A glutamine near the end of a helix sits at the centre of the site considered here, on an FeS cluster biogenesis domain-containing protein from Polycladomyces. The binder is a nanobody that lies across this helix and the loop beyond it. All structures and binding changes described here come from computation, and none has been measured.

Target sequence: MLELTRSAACQLHALLQEQGLNPQEVYLRFTHSGVACGGRFGFQVETSPQKKDQVIEREGLRFLVGETDRLLFREAHIDFSPSLLRGGFHIRTRGGFFGDTSSRQLFG

Starting nanobody: QVQLQESGGGLVQPGGSLRLSCAASGRTSNTISSSWFRQAPGKEREFVATALGYDGRTFYADSVQGRFTVSRDNAKNTVYLQMNSLKPEDTAVYYCAILVRVSGPRGRNYWGQGTQVTVSS

Predicted starting complex, target first:
Amino acid sequence: MLELTRSAACQLHALLQEQGLNPQEVYLRFTHSGVACGGRFGFQVETSPQKKDQVIEREGLRFLVGETDRLLFREAHIDFSPSLLRGGFHIRTRGGFFGDTSSRQLFG
Amino acid sequence: QVQLQESGGGLVQPGGSLRLSCAASGRTSNTISSSWFRQAPGKEREFVATALGYDGRTFYADSVQGRFTVSRDNAKNTVYLQMNSLKPEDTAVYYCAILVRVSGPRGRNYWGQGTQVTVSS
């Protein structure tokens, strides 16, 4: 199950608009980088799921979680918080991952 | 190919209302999304509201939720932003953006030149 706050959904739609991406034609694949149990998360923009992807739809957005990342992103909760110091997207998962990513780095 | 012209801005007292319009010249029959952004002096441009083309779903920034309404009149090729219960914090230049489908996952993004909204007593 994915929980996407209204603030995060709103900001994702704004980013798609700014990058000229049609939410009905793209999928957002969960990605991560970093060390230990934390780090950065993001999305790779894709046009179709792969065979073993978990497909999740929330708030007009379509997400993919790959087979090898399914436990890590289990029951993700994604929020967006504007702040001078810690602004950006924040994720927590049941798999123990948490991360922060700026809007500029989220897609890529 | 498509030009957007915002109108309806102006000076209004706190608690007042304004309706912004964004008239499109040219073909917009395959609109993916219609959005409003705003920028106050010295601040980064921020998202205000969007309306999706296919399902009509709308999204609003937390700061305007419940006070602003985005809508589209396809016959007039015009996007609206109804702004109620205006606050001084809403003072900004408001920009309209329309994403039009061309082919594949990307569309063509068009931006207006902006209209000033000033909320002051």

Residues are numbered sequentially along each chain, without an antibody numbering scheme. Each variant is built on the template, the best design so far, and all substitutions are in the binder.

The first substitution is Ser33Asn, in CDR1, where the serine hydrogen-bonds to that central glutamine, the target's Gln17. Versus the template, the variant is predicted to bind far worse. No reliable complex emerges, perhaps because the larger amide does not fit beside the glutamine.

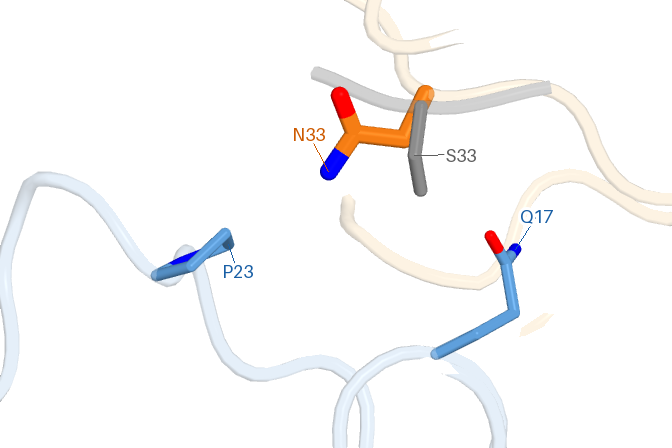
Ser33Asn, overlaid on the template's pose near the target's Gln17 and Pro23, with the old side chain gray, the new one orange and target residues blue. In every panel, a dashed line is a polar contact in that particular model; the text counts only contacts that most of the models share.

Leu99, in CDR3, rests against the target's Gln17 and Gly20. When Leu99Phe is applied, contact with the target should strengthen. The ring keeps both partners and reaches the target's Leu21, although the binder's Ser33 loses its hydrogen bond and its Ser35 and Phe37 give up some packing. A broad, flat side chain probably covers the end of the helix better. This variant becomes the template.

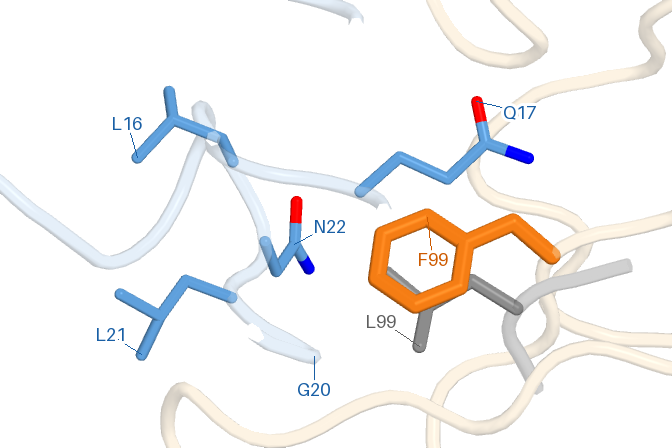
Leu99Phe beside the target's Gln17, Gly20 and Leu21.

Phe59Asn replaces a CDR2 ring that lies on the target's Ala9, Cys10, His13 and Glu59. Set against the template, this variant is expected to be a much weaker binder. Its placement is uncertain, and a small polar group presumably leaves this largely nonpolar patch uncovered.

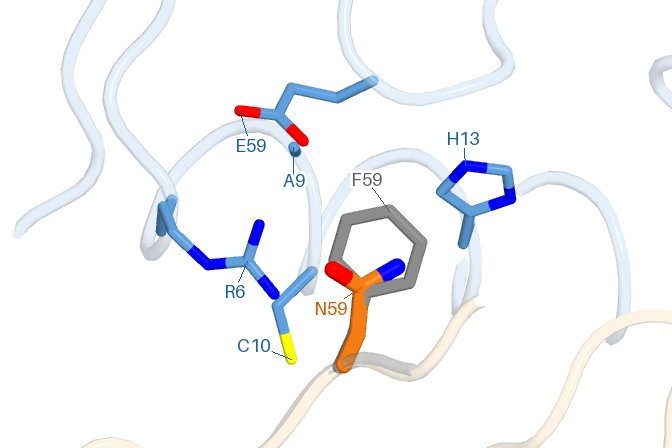
Phe59Asn, overlaid on the template's pose, with the target's Ala9, Cys10, His13 and Glu59.

Also in CDR2, Tyr54 leans on the target's Gln24. Tyr54Asn yields a binder that is predicted to grip less firmly than the template. Asparagine still meets the glutamine, so the likely cost is the smaller surface it offers.

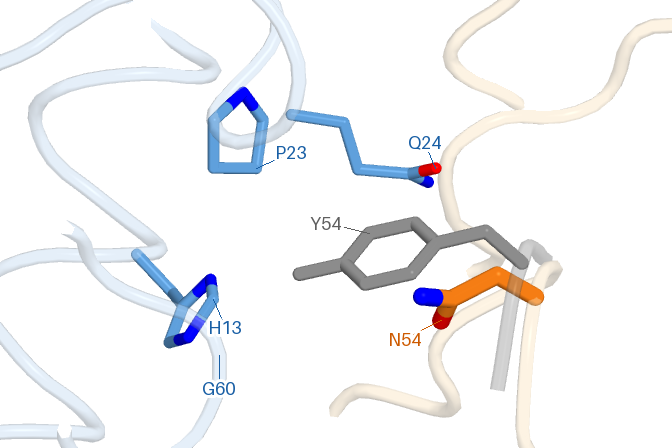
Tyr54Asn near the target's Pro23, Gln24 and Gly60.

The next variant combines Ser29Asp, at a CDR1 position with no lasting target contact, and Phe59Tyr, at the ring on the helix. It is computed to be tighter than the template. Asp29 also makes no steady contact, while Tyr59 keeps the helix packing and hydrogen-bonds to both the side chain and backbone of the target's Glu59. The added hydroxyl is the likelier cause, though this pairing cannot isolate it. Both substitutions are carried forward.

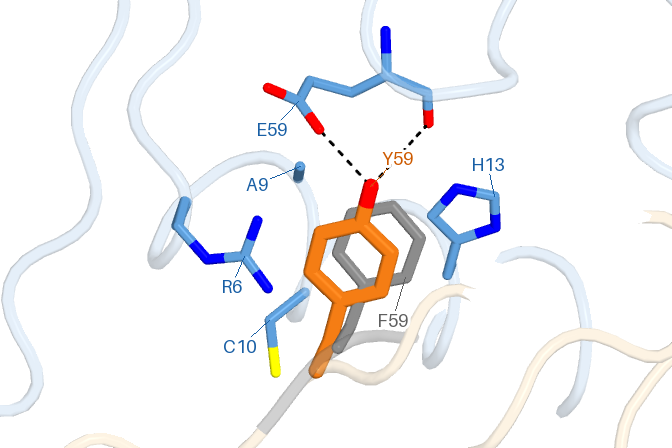
Phe59Tyr with the target's Ala9, Cys10, His13 and Glu59.

Ile32Thr alters a CDR1 residue lying against the target's Asn22 and Pro23, and Tyr59Ile accompanies it, replacing the ring that bonds to the target's Glu59. In comparison to the template, the model shows a large loss of affinity. It settles on no dependable arrangement. Each substitution removes nonpolar surface, and either could be responsible.

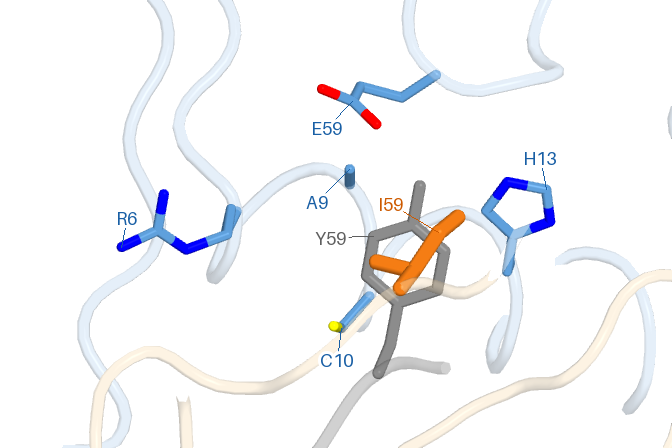
Tyr59Ile facing the target's Cys10, His13 and Glu59.

In the template, Tyr54 now touches the target's Gln24 and hydrogen-bonds to the backbone of its Gly60. Tyr54Ser is paired with Tyr59Phe, which removes the hydroxyl directed at the target's Glu59. The pair is predicted to bind far worse. Ser54 only grazes the glutamine, and Phe59 packs without hydrogen bonding. A new salt bridge from the binder's Arg57 to the target's Glu57 apparently cannot compensate.

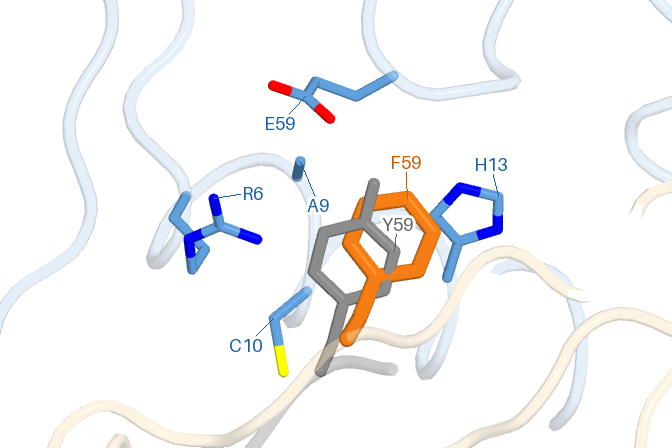
Tyr59Phe with the target's Ala9, Cys10, His13 and Glu59.

Tyr59Asn exchanges the ring on the target's helix and Glu59 for a short amide. With it, contact with the target should weaken sharply. As before with asparagine here, no credible complex forms, suggesting that hydrogen-bonding ability cannot stand in for the ring.

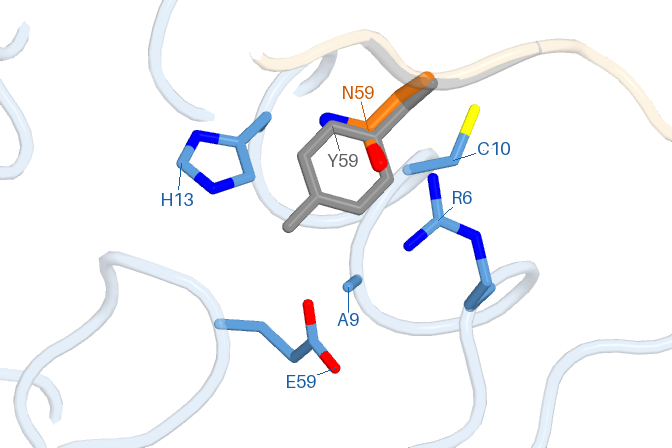
Tyr59Asn, overlaid on the template's pose, near the target's Cys10, His13 and Glu59.

Phe99Val shrinks the side chain covering the target's Gln17, Gly20 and Leu21, while Arg106Phe replaces a CDR3 residue that just brushes its Gly20 in this template. The variant is modelled as a much weaker binder. Its position on the target is unresolved. Valine may be too short to cover the helix end, but the new ring at 106 could also interfere.

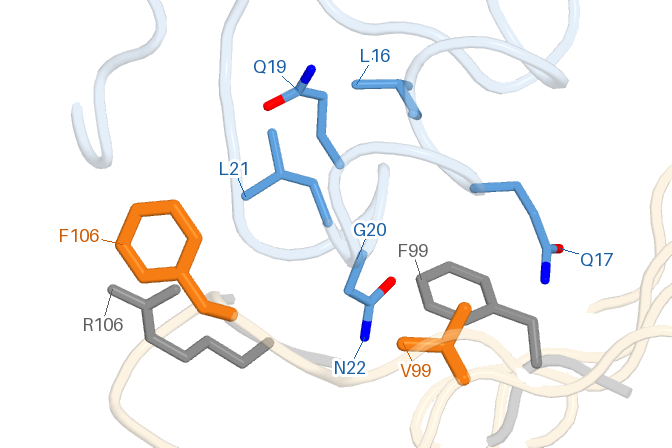
Phe99Val and Arg106Phe around the target's Gln17, Gln19, Gly20 and Leu21.

Arg101, in CDR3, forms a salt bridge with the target's Glu25. Arg101His yields a binder expected to grip far less firmly. Histidine, shorter and mostly uncharged, merely rests against the target's Asn22 and Glu25. The nanobody shifts, and its framework residues Phe37, Phe47 and Asp62 lose contacts with the helix. The salt bridge thus seems to help orient the whole binder.

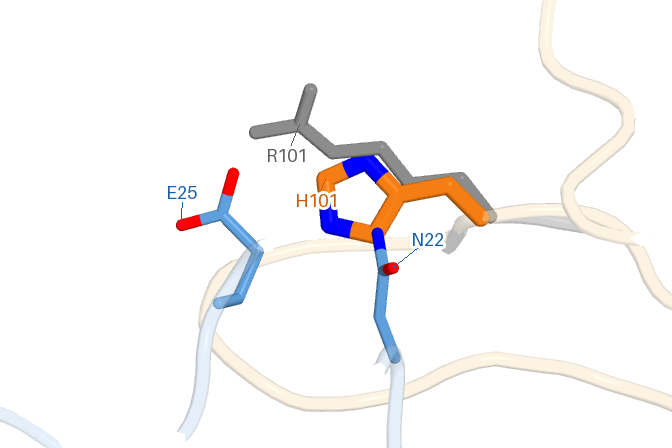
Arg101His beside the target's Asn22 and Glu25.

Tyr54Trp enlarges the ring that meets the target's Gln24 and bonds to its Gly60 backbone. The prediction is a tighter complex than the template's. Tryptophan forgoes the hydrogen bond but packs against the target's Pro23, Gln24 and Gly60. Together with the asparagine result, this suggests that broad coverage matters most here. Trp54 joins the template.

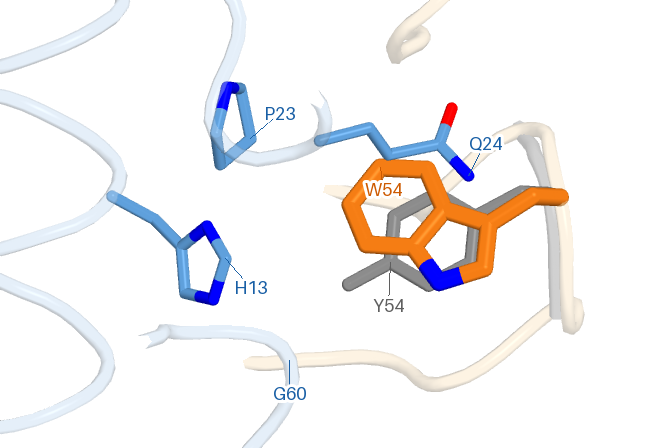
Tyr54Trp with the target's Pro23, Gln24 and Gly60.

Trp54Tyr replaces that indole on the target's Pro23, Gln24 and Gly60, and Tyr59Phe again removes the hydroxyl at its Glu59. The binder carrying both shows a computed loss of affinity. Tyr54 regains its backbone bond but leaves the proline, and Phe59 only packs. The loss is milder than when serine accompanied Phe59, again suggesting that position 54 needs a large side chain.

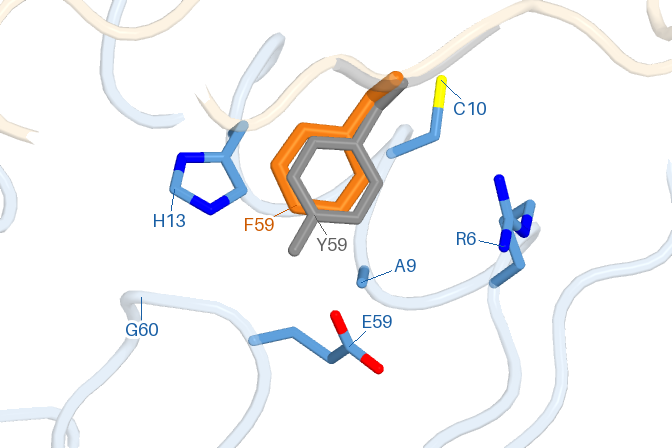
Tyr59Phe near the target's His13, Glu59 and Gly60.

Tyr59Phe is next combined with Phe99Leu, at the ring spanning the target's Gln17, Gly20 and Leu21. Versus the template, this variant is predicted to bind worse. The hydrogen bonds to the target's Glu59 disappear, and Leu99 retains only its Gly20. The binder's Ser33, Ser35 and Ala97 pick up contacts with the target's Gln17, but these apparently do not repay the combined loss.

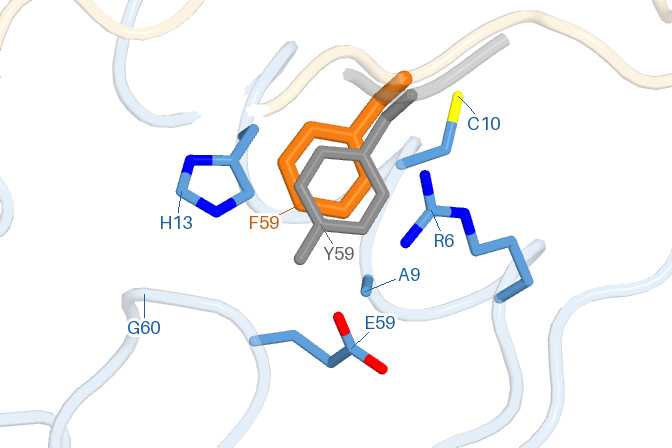
Tyr59Phe facing the target's Ala9, Cys10, His13 and Glu59.

Ala97, at the base of CDR3, makes only glancing contact with the target's Gln17. When Ala97Val is applied, binding should persist essentially unchanged. Valine is just as marginal to the interface, which probably explains the result. The template keeps alanine.

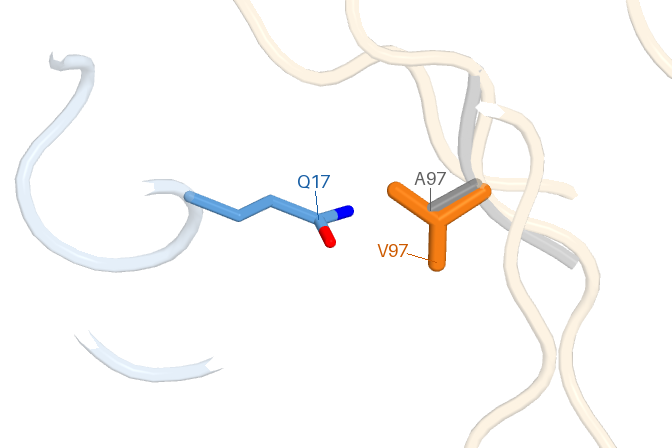
Ala97Val beside the target's Gln17.

Leu52Gln puts a polar group where a CDR2 leucine lies on the target's His13. It comes with Asn109His, at a CDR3 residue that hydrogen-bonds to the backbone and side chain of the target's Gln17. The variant is expected to be a much weaker binder. No trustworthy structure results, and lost packing cannot be separated from disturbed hydrogen bonding.

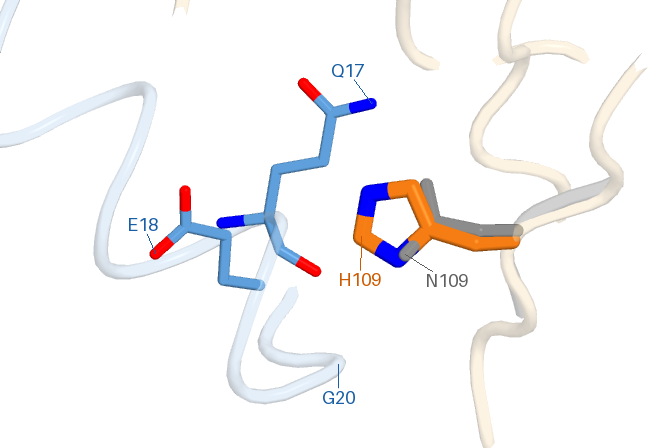
Asn109His, overlaid on the template's pose, near the target's Gln17, Glu18 and Gly20.

Asn109Gln alone keeps the amide that bonds to the target's Gln17 but extends it by one methylene. The resulting binder is predicted to grip far less firmly. The model cannot place it reliably, which suggests that these hydrogen bonds depend on asparagine's exact reach.

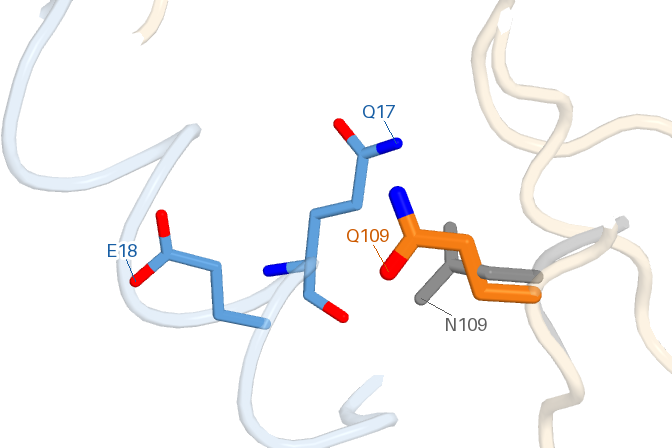
Asn109Gln, overlaid on the template's pose, with the target's Gln17 and Glu18.

Leu52Ile reshapes the side chain on the target's His13, while Gly107Asn alters a CDR3 residue whose backbone bonds to that of the target's Gly20. The computed complex is much looser than the template's. Ile52 still meets the histidine, but Asn107 trades the backbone bond for one to the target's Glu25. The binder's Ile32, Phe37 and Trp54 lose some packing, despite new contacts from its Ser33 and Phe99. Glycine may permit a close approach that asparagine prevents, although Ile52 could contribute.

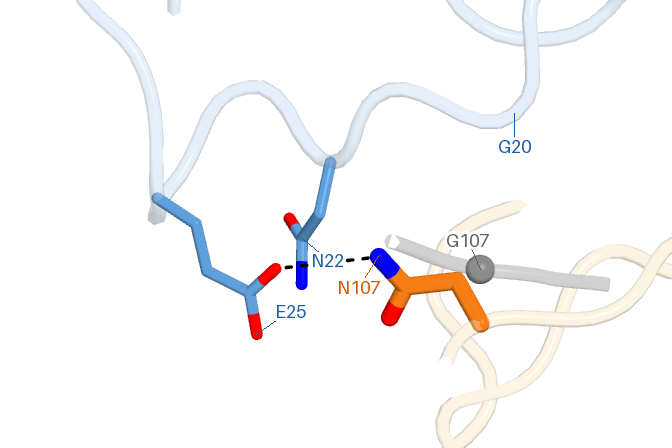
Gly107Asn near the target's Gly20, Asn22 and Glu25.

Ser33Leu enlarges a residue now scarcely touching the target's Gln17, and Phe99Tyr adds a hydroxyl to the ring over its Gln17, Gly20 and Leu21. The model indicates a large loss of affinity and gives no dependable pose. Crowding around the glutamine is plausible, as with Asn33, but neither substitution is isolated.

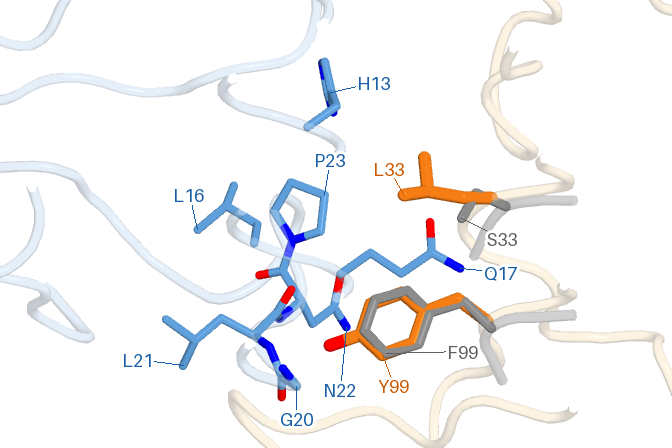
Phe99Tyr and Ser33Leu around the target's Gln17, Gly20 and Leu21.

Ile32Tyr places a ring where isoleucine fits against the target's Asn22 and Pro23. Versus the template, it is predicted to bind far worse. With no well-defined complex to inspect, the reason is uncertain, though tyrosine may be too bulky for the space.

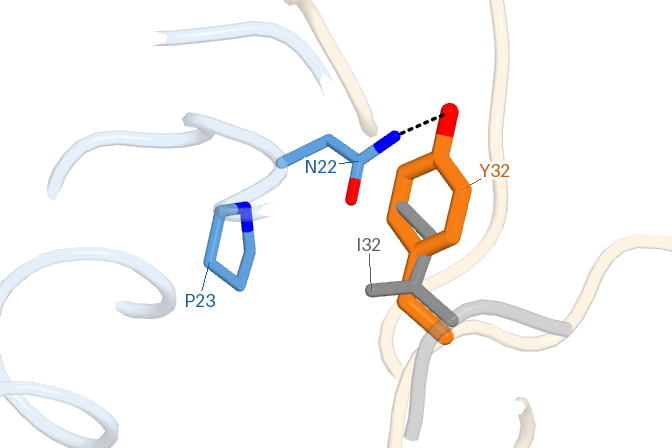
Ile32Tyr beside the target's Asn22 and Pro23.

The best design is therefore the template carrying Ser29Asp, Tyr54Trp, Phe59Tyr and Leu99Phe. Its interface is modelled with confidence, and it is predicted to bind far better than the starting nanobody.

Final nanobody: QVQLQESGGGLVQPGGSLRLSCAASGRTDNTISSSWFRQAPGKEREFVATALGWDGRTYYADSVQGRFTVSRDNAKNTVYLQMNSLKPEDTAVYYCAIFVRVSGPRGRNYWGQGTQVTVSS

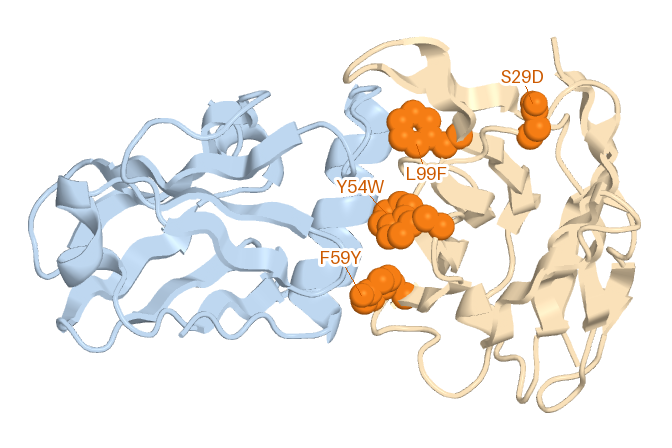
The final complex, with the target pale blue, the binder pale orange and side chains that differ from the start as orange spheres.

For this target, the predictions favor aromatic surface at particular binder positions. Tyrosine at 59 covers the target's Ala9, Cys10 and His13 while bonding to its Glu59. Tryptophan at 54 spans the target's Pro23, Gln24 and Gly60, and phenylalanine at 99 covers its Gln17, Gly20 and Leu21.

Around these rings, the predictions favor keeping a precise fit: asparagine at 109 and a small serine at 33 beside the target's Gln17, arginine at 101 for its Glu25, and isoleucine at 32 against its Asn22 and Pro23. Leucine at 52 and glycine at 107 are also worth retaining, though they were changed only in pairs. The substitutions to avoid are those that shrink the rings, add bulk at 32 or 33, lengthen the amide at 109 or remove the charge at 101.